# Editing a minibinder against a DUF6848 domain-containing protein

Target, a DUF6848 domain-containing protein or one domain of it: MENQNDDFLMPEKIQTEIEKKVKELKDSDPKLKRVFPILVEGDEDEGEKPYYIGYFKQPPFPAFSKYLSLSQKDQAGAMRELAKDCFIDGDKELIKDDSLFIYGLMPHLAKIIEMRKGRLVNLSNAGK

Starting minibinder: SLTEAEREARRANKQRQFNELAALARDHVKAHPKRKEKVLRAFRENADFFVGMFPDVFTKEEFLAAVTEVINQ

This is the structural model for those sequences.
């Protein structure tokens, strides 16, 4: 996953280390087609780390199916379970700490389950 | 297709889920007052995602107003 943050500039050292880790993870497991690194800023003034980084895989079908089922009753809880199922390596606080999860990880985690865009193509003879 | 009762139950459930999320945000900001602007910014920057979590409950503007009101309680 590319880092596309207009208001947040990642230090090049951290970008390089993330890219290296992604390569290492993909090299160590040939079944990993994609690795999605997600970085969340910590609150250093409150004693947290400057950054928390998690490495996630594309959800396998059973994990995605479970997510869809759970999301009907508790979407935030379903997202947390999906995060657990997809987590490869990194800072587990992203999943366990409510503030890091809800305000940091969860909106970006949705991108690894992003459905492909589809469009209904209107036929020239379609009803009005 | 859903009956009107089923649609209303789904909407009520999503409203309850919103109330729980917003209360967590309020309690977090209460415990960490310096984080208020970061939390509000997170909701603002990811508003489309959060509105999508509660289908048929809010417009984007309504969501941001509602969560901000709860956080300021």
């Amino acid at each position: 996953m590319e880092n596309q943050n207009d208001d947040f500039l990642m230090p090049e050292k951290i970008q390089t280390e993330i890219e290296k880790k992604v390569k290492e993870l993909k090299d160590s497991d040939p079944k990993l087609k994609r690795v999605f690194p997600i970085l969340v800023e910590g609150d250093e003034d409150e004693g947290e780390k400057p950054y928390y980084i998690g490495y996630f895989k594309q959800p396998p079908f059973p994990a995605f199916s479970k997510y869809l089922s759970l999301s009907q009753k508790d979407q935030a809880g379903a997202m947390r379970e999906l995060a657990k199922d997809c987590f490869i390596d990194g800072d587990k606080e992203l999943i366990k700490d409510d503030s890091l999860f809800i305000y940091g990880l969860m909106p970006h985690l949705a991108k690894i389950i992003e459905m492909r865009k589809g469009r209904l193509v209107n036929l020239s003879n379609a009803g009005k | 297709s859903l009956t009107e009762a089923e649609r209303e139950a789904r909407r009520a459930n999503k409203q309850r889920q919103f109330n729980e999320l917003a209360a967590l945000a309020r309690d977090h900001v209460k415990a960490h007052p310096k984080r208020k602007e970061k939390v509000l910014r997170a909701f603002r920057e990811n508003a489309d995602f959060f509105v999508g979590m509660f289908p048929d409950v809010f417009t984007k503007e309504e969501f941001l107003a509602a969560v901000t009101e709860v956080i300021n309680q």

The target site combined helical surfaces around S71–M79 and D98–A110 with an acidic loop carrying D43, E46 and E48. All structures and binding effects here were computed, not measured, and may be mistaken. Each round edited the baseline, the best binder design so far.

## Round 1: N13->D

N13 sat in the binder's first helix, with no assignable contacts because the starting design could not be placed reliably on the target. Computed binding stayed about the same, and the edit was dropped. The aspartate variant's placement was also uncertain.

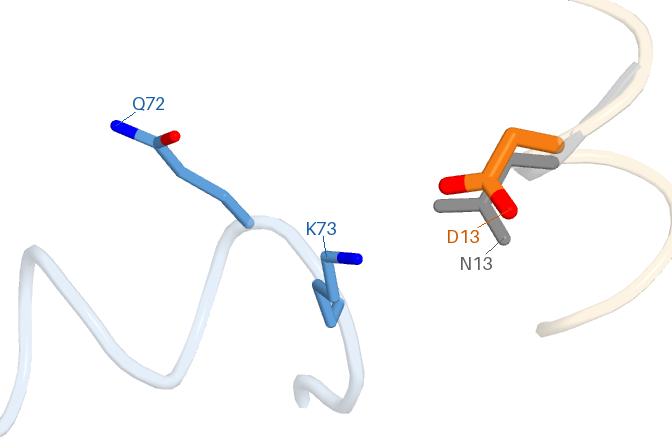
N13->D near target Q72 and K73, with the old side chain gray, the new one orange and target residues blue. Each close-up shows one of several predicted models, with close polar atoms joined by dashes; some don't hold up in repeat predictions, and the text doesn't count them.

## Round 2: A25->S

A25, also in helix 1, likewise had no known partner. The variant ranked far higher and became the baseline. S25 lay against target Y103 and hydrogen-bonded to it, suggesting that a small hydroxyl helped settle the binder in place.

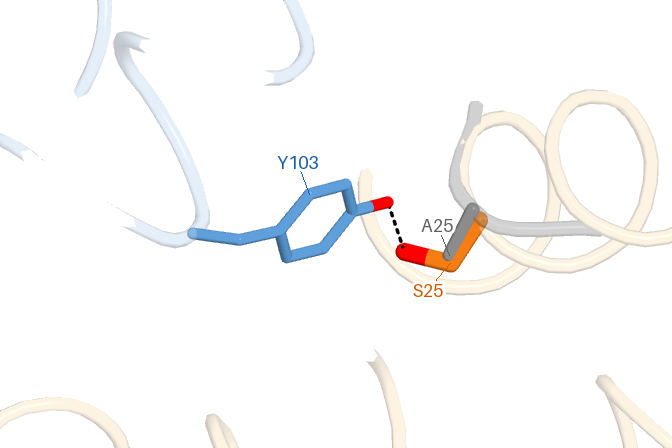
A25->S beside target Y103.

## Round 3: Q17->F

Q17 in helix 1 hydrogen-bonded to the target backbone at K73 and Q75. Computed binding fell steeply. Phenylalanine rested on Q75, but its ring cannot make those bonds. Binder L21 also lost target I102, and binder M53 lost target A76, hinting at a wider shift.

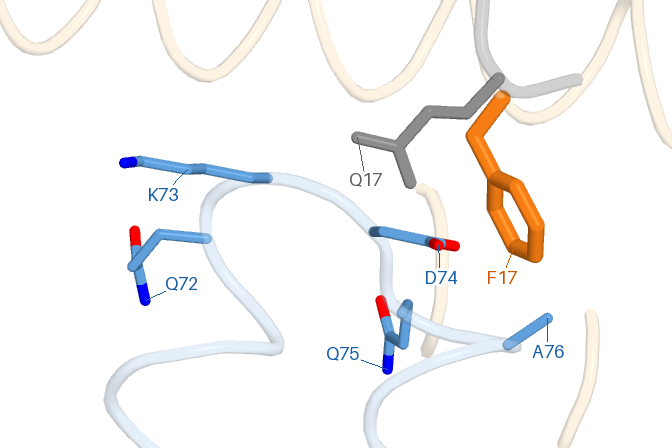
Q17->F with target residues Q72 through A76.

## Round 4: N46->H

N46 in helix 2 touched target P107. The edit was predicted to strengthen binding and was kept. Histidine had the same partner, so the contacts did not explain the gain, though its flat ring may have fitted the proline better.

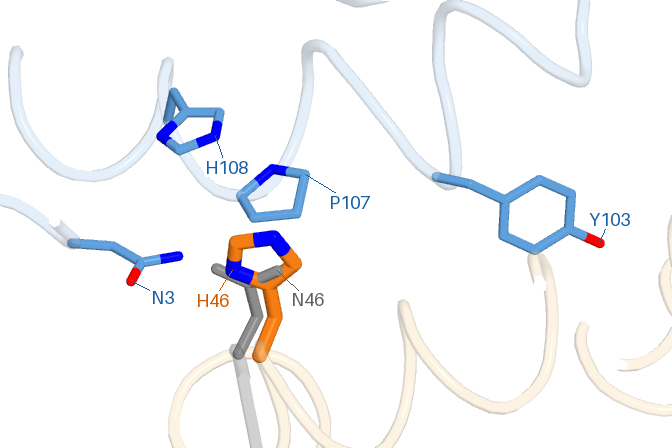
N46->H near target Y103, P107 and H108.

## Round 5: L24->K/H28->Y

In helix 1, L24 leaned on target I102, while H28 touched and hydrogen-bonded to target S99. The pair ranked lower. K24 kept I102 and added a salt bridge to target D98; Y28 reached target Y103 but lost the S99 bond. This round alone could not separate their effects.

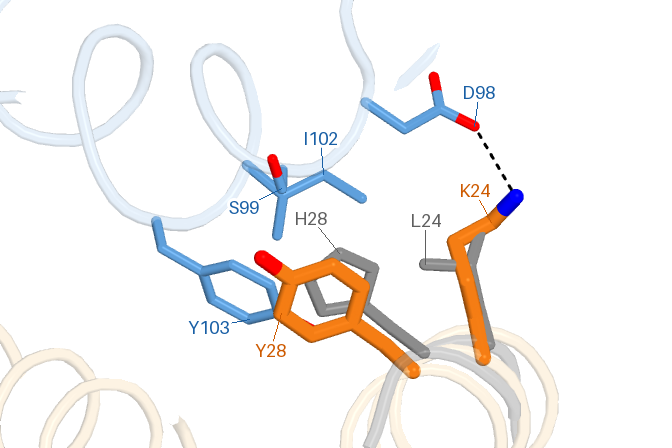
L24->K/H28->Y with target D98, S99, I102 and Y103.

## Round 6: L21->F/R35->Q

L21 in helix 1 contacted target I102, and R35 in helix 2 formed salt bridges with target D43, E46 and E48. Predicted binding weakened greatly. F21 still met I102, but binder L24 no longer did. Neutral Q35 hydrogen-bonded to D43 and gave up the salt bridges. Crowding, lost charge or both could have been responsible.

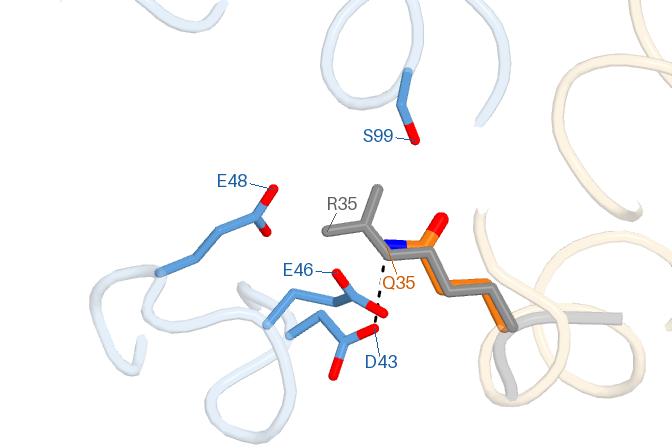
R35->Q among target D43, E46, E48 and S99.

## Round 7: L24->K/F50->Y

L24 lay against target I102, and F50 in helix 2 against target P107. Computed binding went up, and both edits entered the baseline. With that packing preserved, K24 paired with target D98 and the Y50 hydroxyl bonded to the I102 backbone. Either addition may have helped, as neither was tested alone.

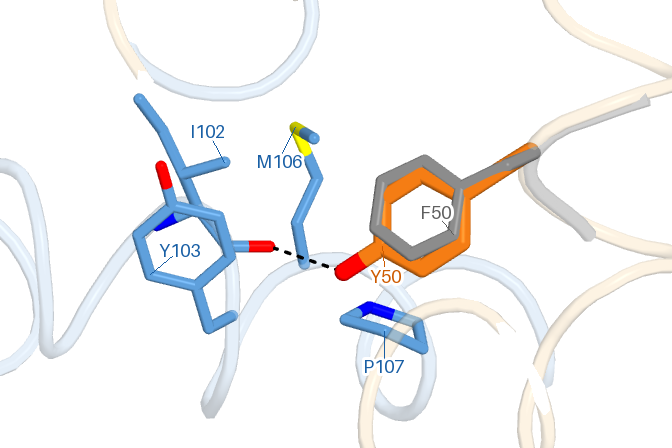
F50->Y with target I102, Y103, M106 and P107.

## Round 8: V39->E/M53->A

In helix 2, V39 touched target Y103, and M53 nestled among target Q75, A76 and M106. The design ranked far lower and no longer docked reliably. A charge beside the aromatic ring, a gap left by methionine, or both may have disrupted the interface.

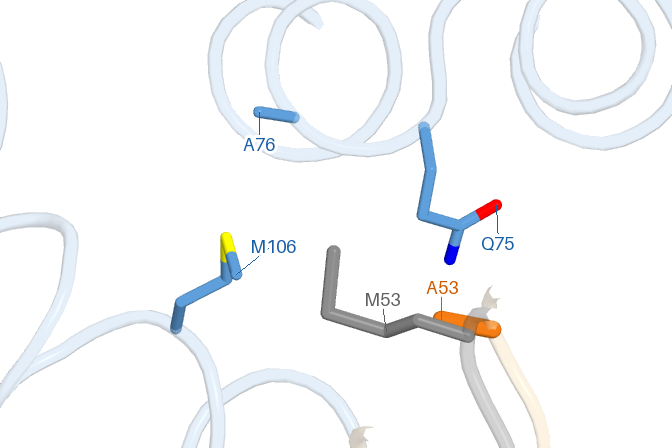
M53->A near target Q75, A76 and M106.

## Round 9: K14->T/M53->E

K14 in helix 1 hydrogen-bonded to the backbone of target S71, while M53 spanned target Q75, A76 and M106. Computed binding dropped sharply. T14 found no lasting partner, and E53 retained only Q75. Threonine was probably too short and glutamate poorly suited to nonpolar neighbors, though their shares of the loss were unknown.

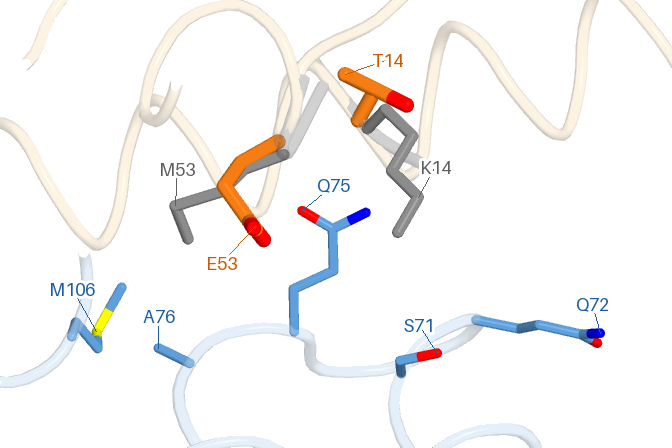
K14->T/M53->E with target S71, Q72, Q75, A76 and M106.

## Round 10: H28->Y

In this baseline, H28 touched target S99 without a hydrogen bond. Tyrosine alone ranked lower, even though it bonded to S99 and reached target Y103. The contacts left this unexplained, but the result suggested that Y28 had contributed to the decline in round 5.

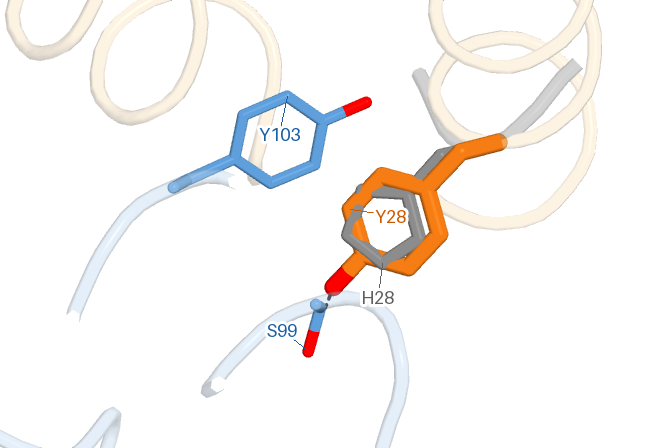
H28->Y beside target S99 and Y103.

## Round 11: M53->Y

The flexible M53 side chain fitted against target Q75, A76 and M106. Tyrosine was predicted to weaken binding greatly. Its backbone bonded to Q75, but it lost A76, and binder L21 parted from target I102. A rigid ring apparently could not reproduce methionine's fit.

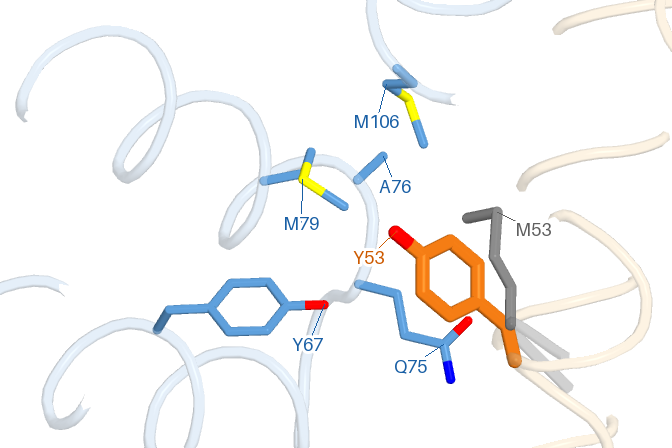
M53->Y among target Y67, Q75, A76, M79 and M106.

## Round 12: A42->L

A42 in helix 2 sat against target Y103. The variant ranked far lower. Despite its size, leucine only grazed Y103, while binder K24 came near the like-charged target R80 and binder R35 lost its salt bridge to target E46. The extra bulk probably displaced the binder.

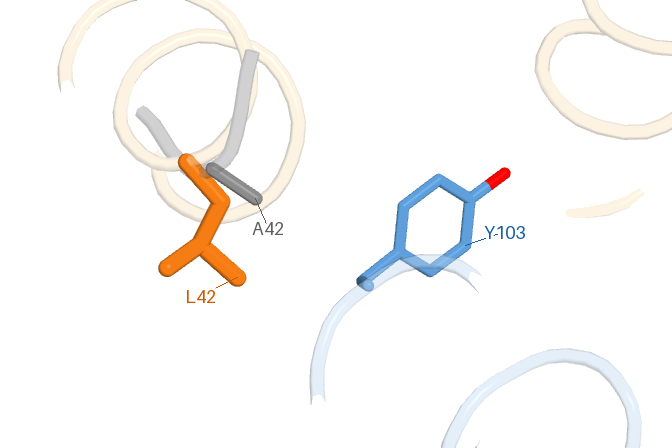
A42->L beside target Y103.

## Round 13: R35->N

R35 paired with the target's acidic D43, E46 and E48. With asparagine, computed binding went down. N35 merely brushed D43 and E46, presumably lacking both the reach and the charge to hold the loop.

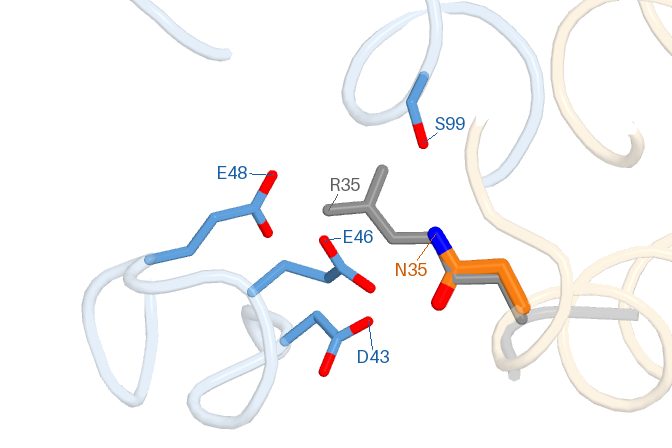
R35->N near target D43, E46, E48 and S99.

## Round 14: R35->M

Besides its salt bridges, R35 made close contact with target D43. Methionine ranked far lower. It lay against target D43 and E46, and binder K38 picked up a salt bridge to D43, but packing apparently could not replace arginine's charge.

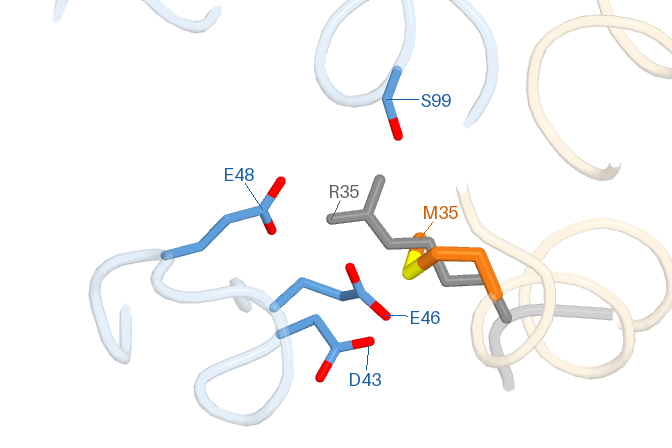
R35->M near target D43, E46, E48 and S99.

## Round 15: S25->A

S25 touched and hydrogen-bonded to target Y103. Restoring alanine sent computed binding sharply down. A25 still contacted Y103 and bonded to it through the backbone, but binder K24 lost target I102 and binder R35 lost its bridge to target E46. As in round 2, the hydroxyl seemed to help position the wider interface.

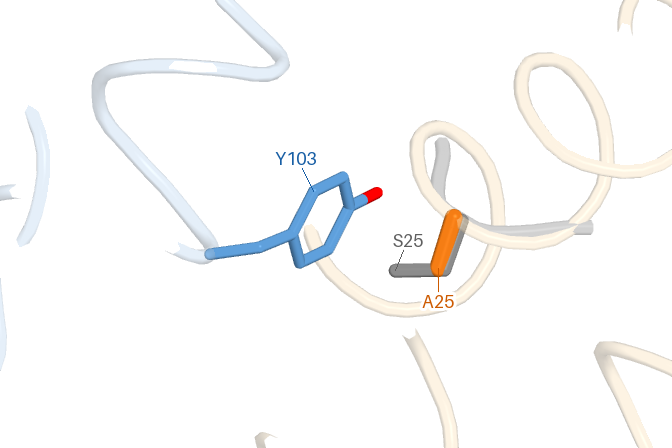
S25->A beside target Y103.

## Round 16: R35->K

This edit kept the positive charge with which R35 engaged target D43, E46 and E48. Predicted binding weakened. Lysine touched D43 and E46 and hydrogen-bonded to target S99, but formed a salt bridge only with E48. Arginine's broad guanidinium group likely spanned the acids better.

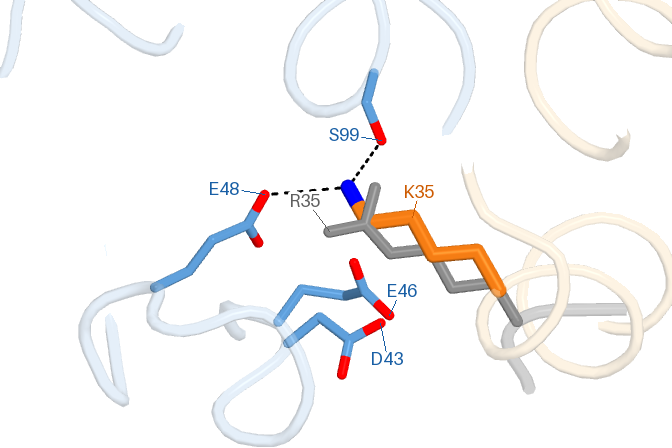
R35->K near target D43, E46, E48 and S99.

## Round 17: K14->Y/F49->L

K14 bonded to the backbone of target S71, and F49 in helix 2 covered target M79, M106, P107 and A110. The combination ranked lower. Y14 only skimmed the surface, while L49 gained target K111 but lost both methionines. Either the missing bond or the reduced nonpolar packing could have mattered.

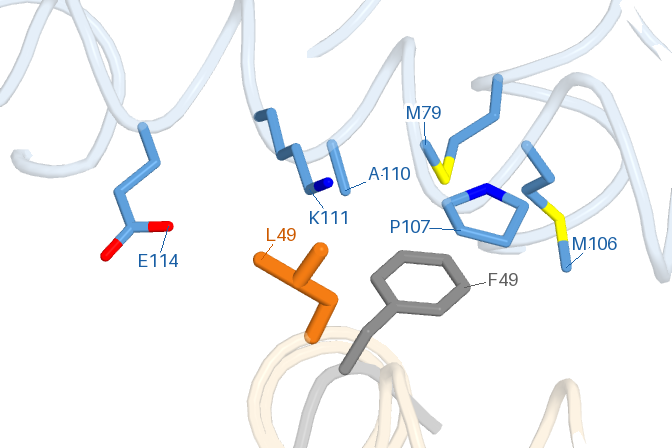
F49->L with target M79, M106, P107, A110 and K111.

## Round 18: H28->Y/H46->T

H28 rested on target S99, and H46 on target P107. Computed binding fell a long way. Both new residues kept those partners, yet binder F49 lost P107 and binder Y50 lost its bond to target I102. Since Y28 alone had cost less, threonine probably added to the loss.

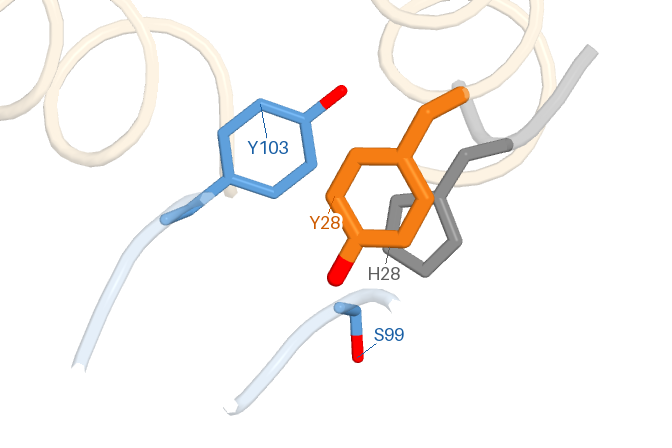
H28->Y near target S99 and Y103.

## Round 19: R35->K/Y50->W

R35 held the target's acidic loop, while Y50 touched target P107 and bonded to the backbone of target I102. This variant ranked far lower. K35 again bridged only to target E48, and W50 met target I102 and M106 but lost P107 and the bond. The drop exceeded that for lysine alone, suggesting a further cost from tryptophan.

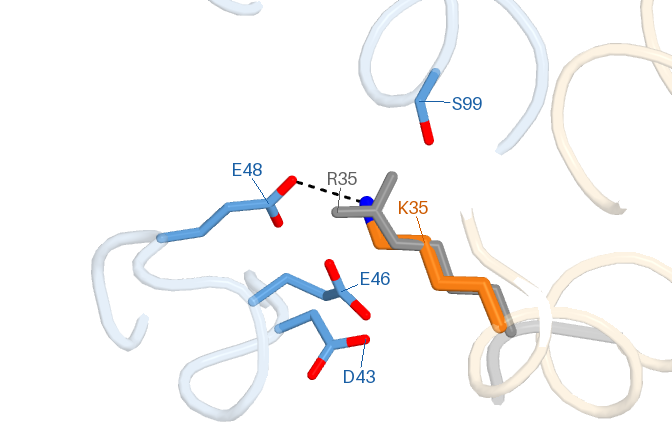
R35->K with target D43, E46, E48 and S99.

## The final design and what the target favored

The best design came from round 7, carried A25->S/N46->H/L24->K/F50->Y, and ranked far above the start, with a confidently modelled interface.

Final sequence: SLTEAEREARRANKQRQFNELAAKSRDHVKAHPKRKEKVLRAFREHADFYVGMFPDVFTKEEFLAAVTEVINQ

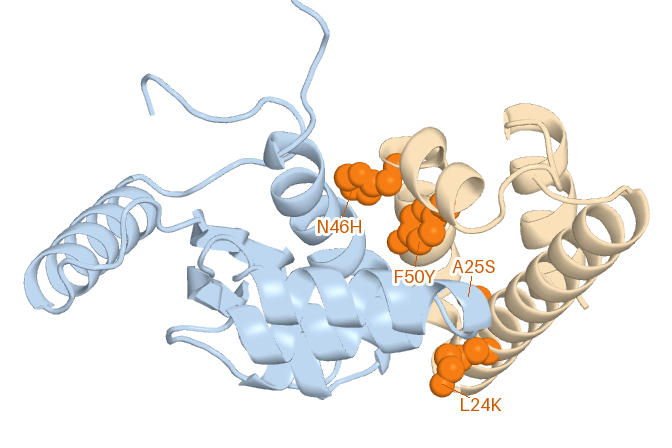
The final complex, with the target pale blue, the binder pale orange and side chains changed from the start as orange spheres.

Around target Y103, the predictions favored small binder residues: serine at 25 for its hydroxyl and alanine at 42, with V39 and F43 completing the packing. At target P107 they favored the rings of binder H46, F49 and Y50, although 49 and 50 were only edited in pairs. Flexible methionine suited position 53, between the target's helical surfaces.

Polar contacts surrounded this core. Arginine at binder position 35 outranked every replacement facing the acidic loop, including lysine. Binder K14 and Q17 hydrogen-bonded to the target backbone, while K24 paired with target D98 and joined binder L21 against target I102.

The predictions argued against leucine at 42, phenylalanine at 17, tyrosine at 28 or 53, and removing the hydroxyl at 25 or the arginine at 35.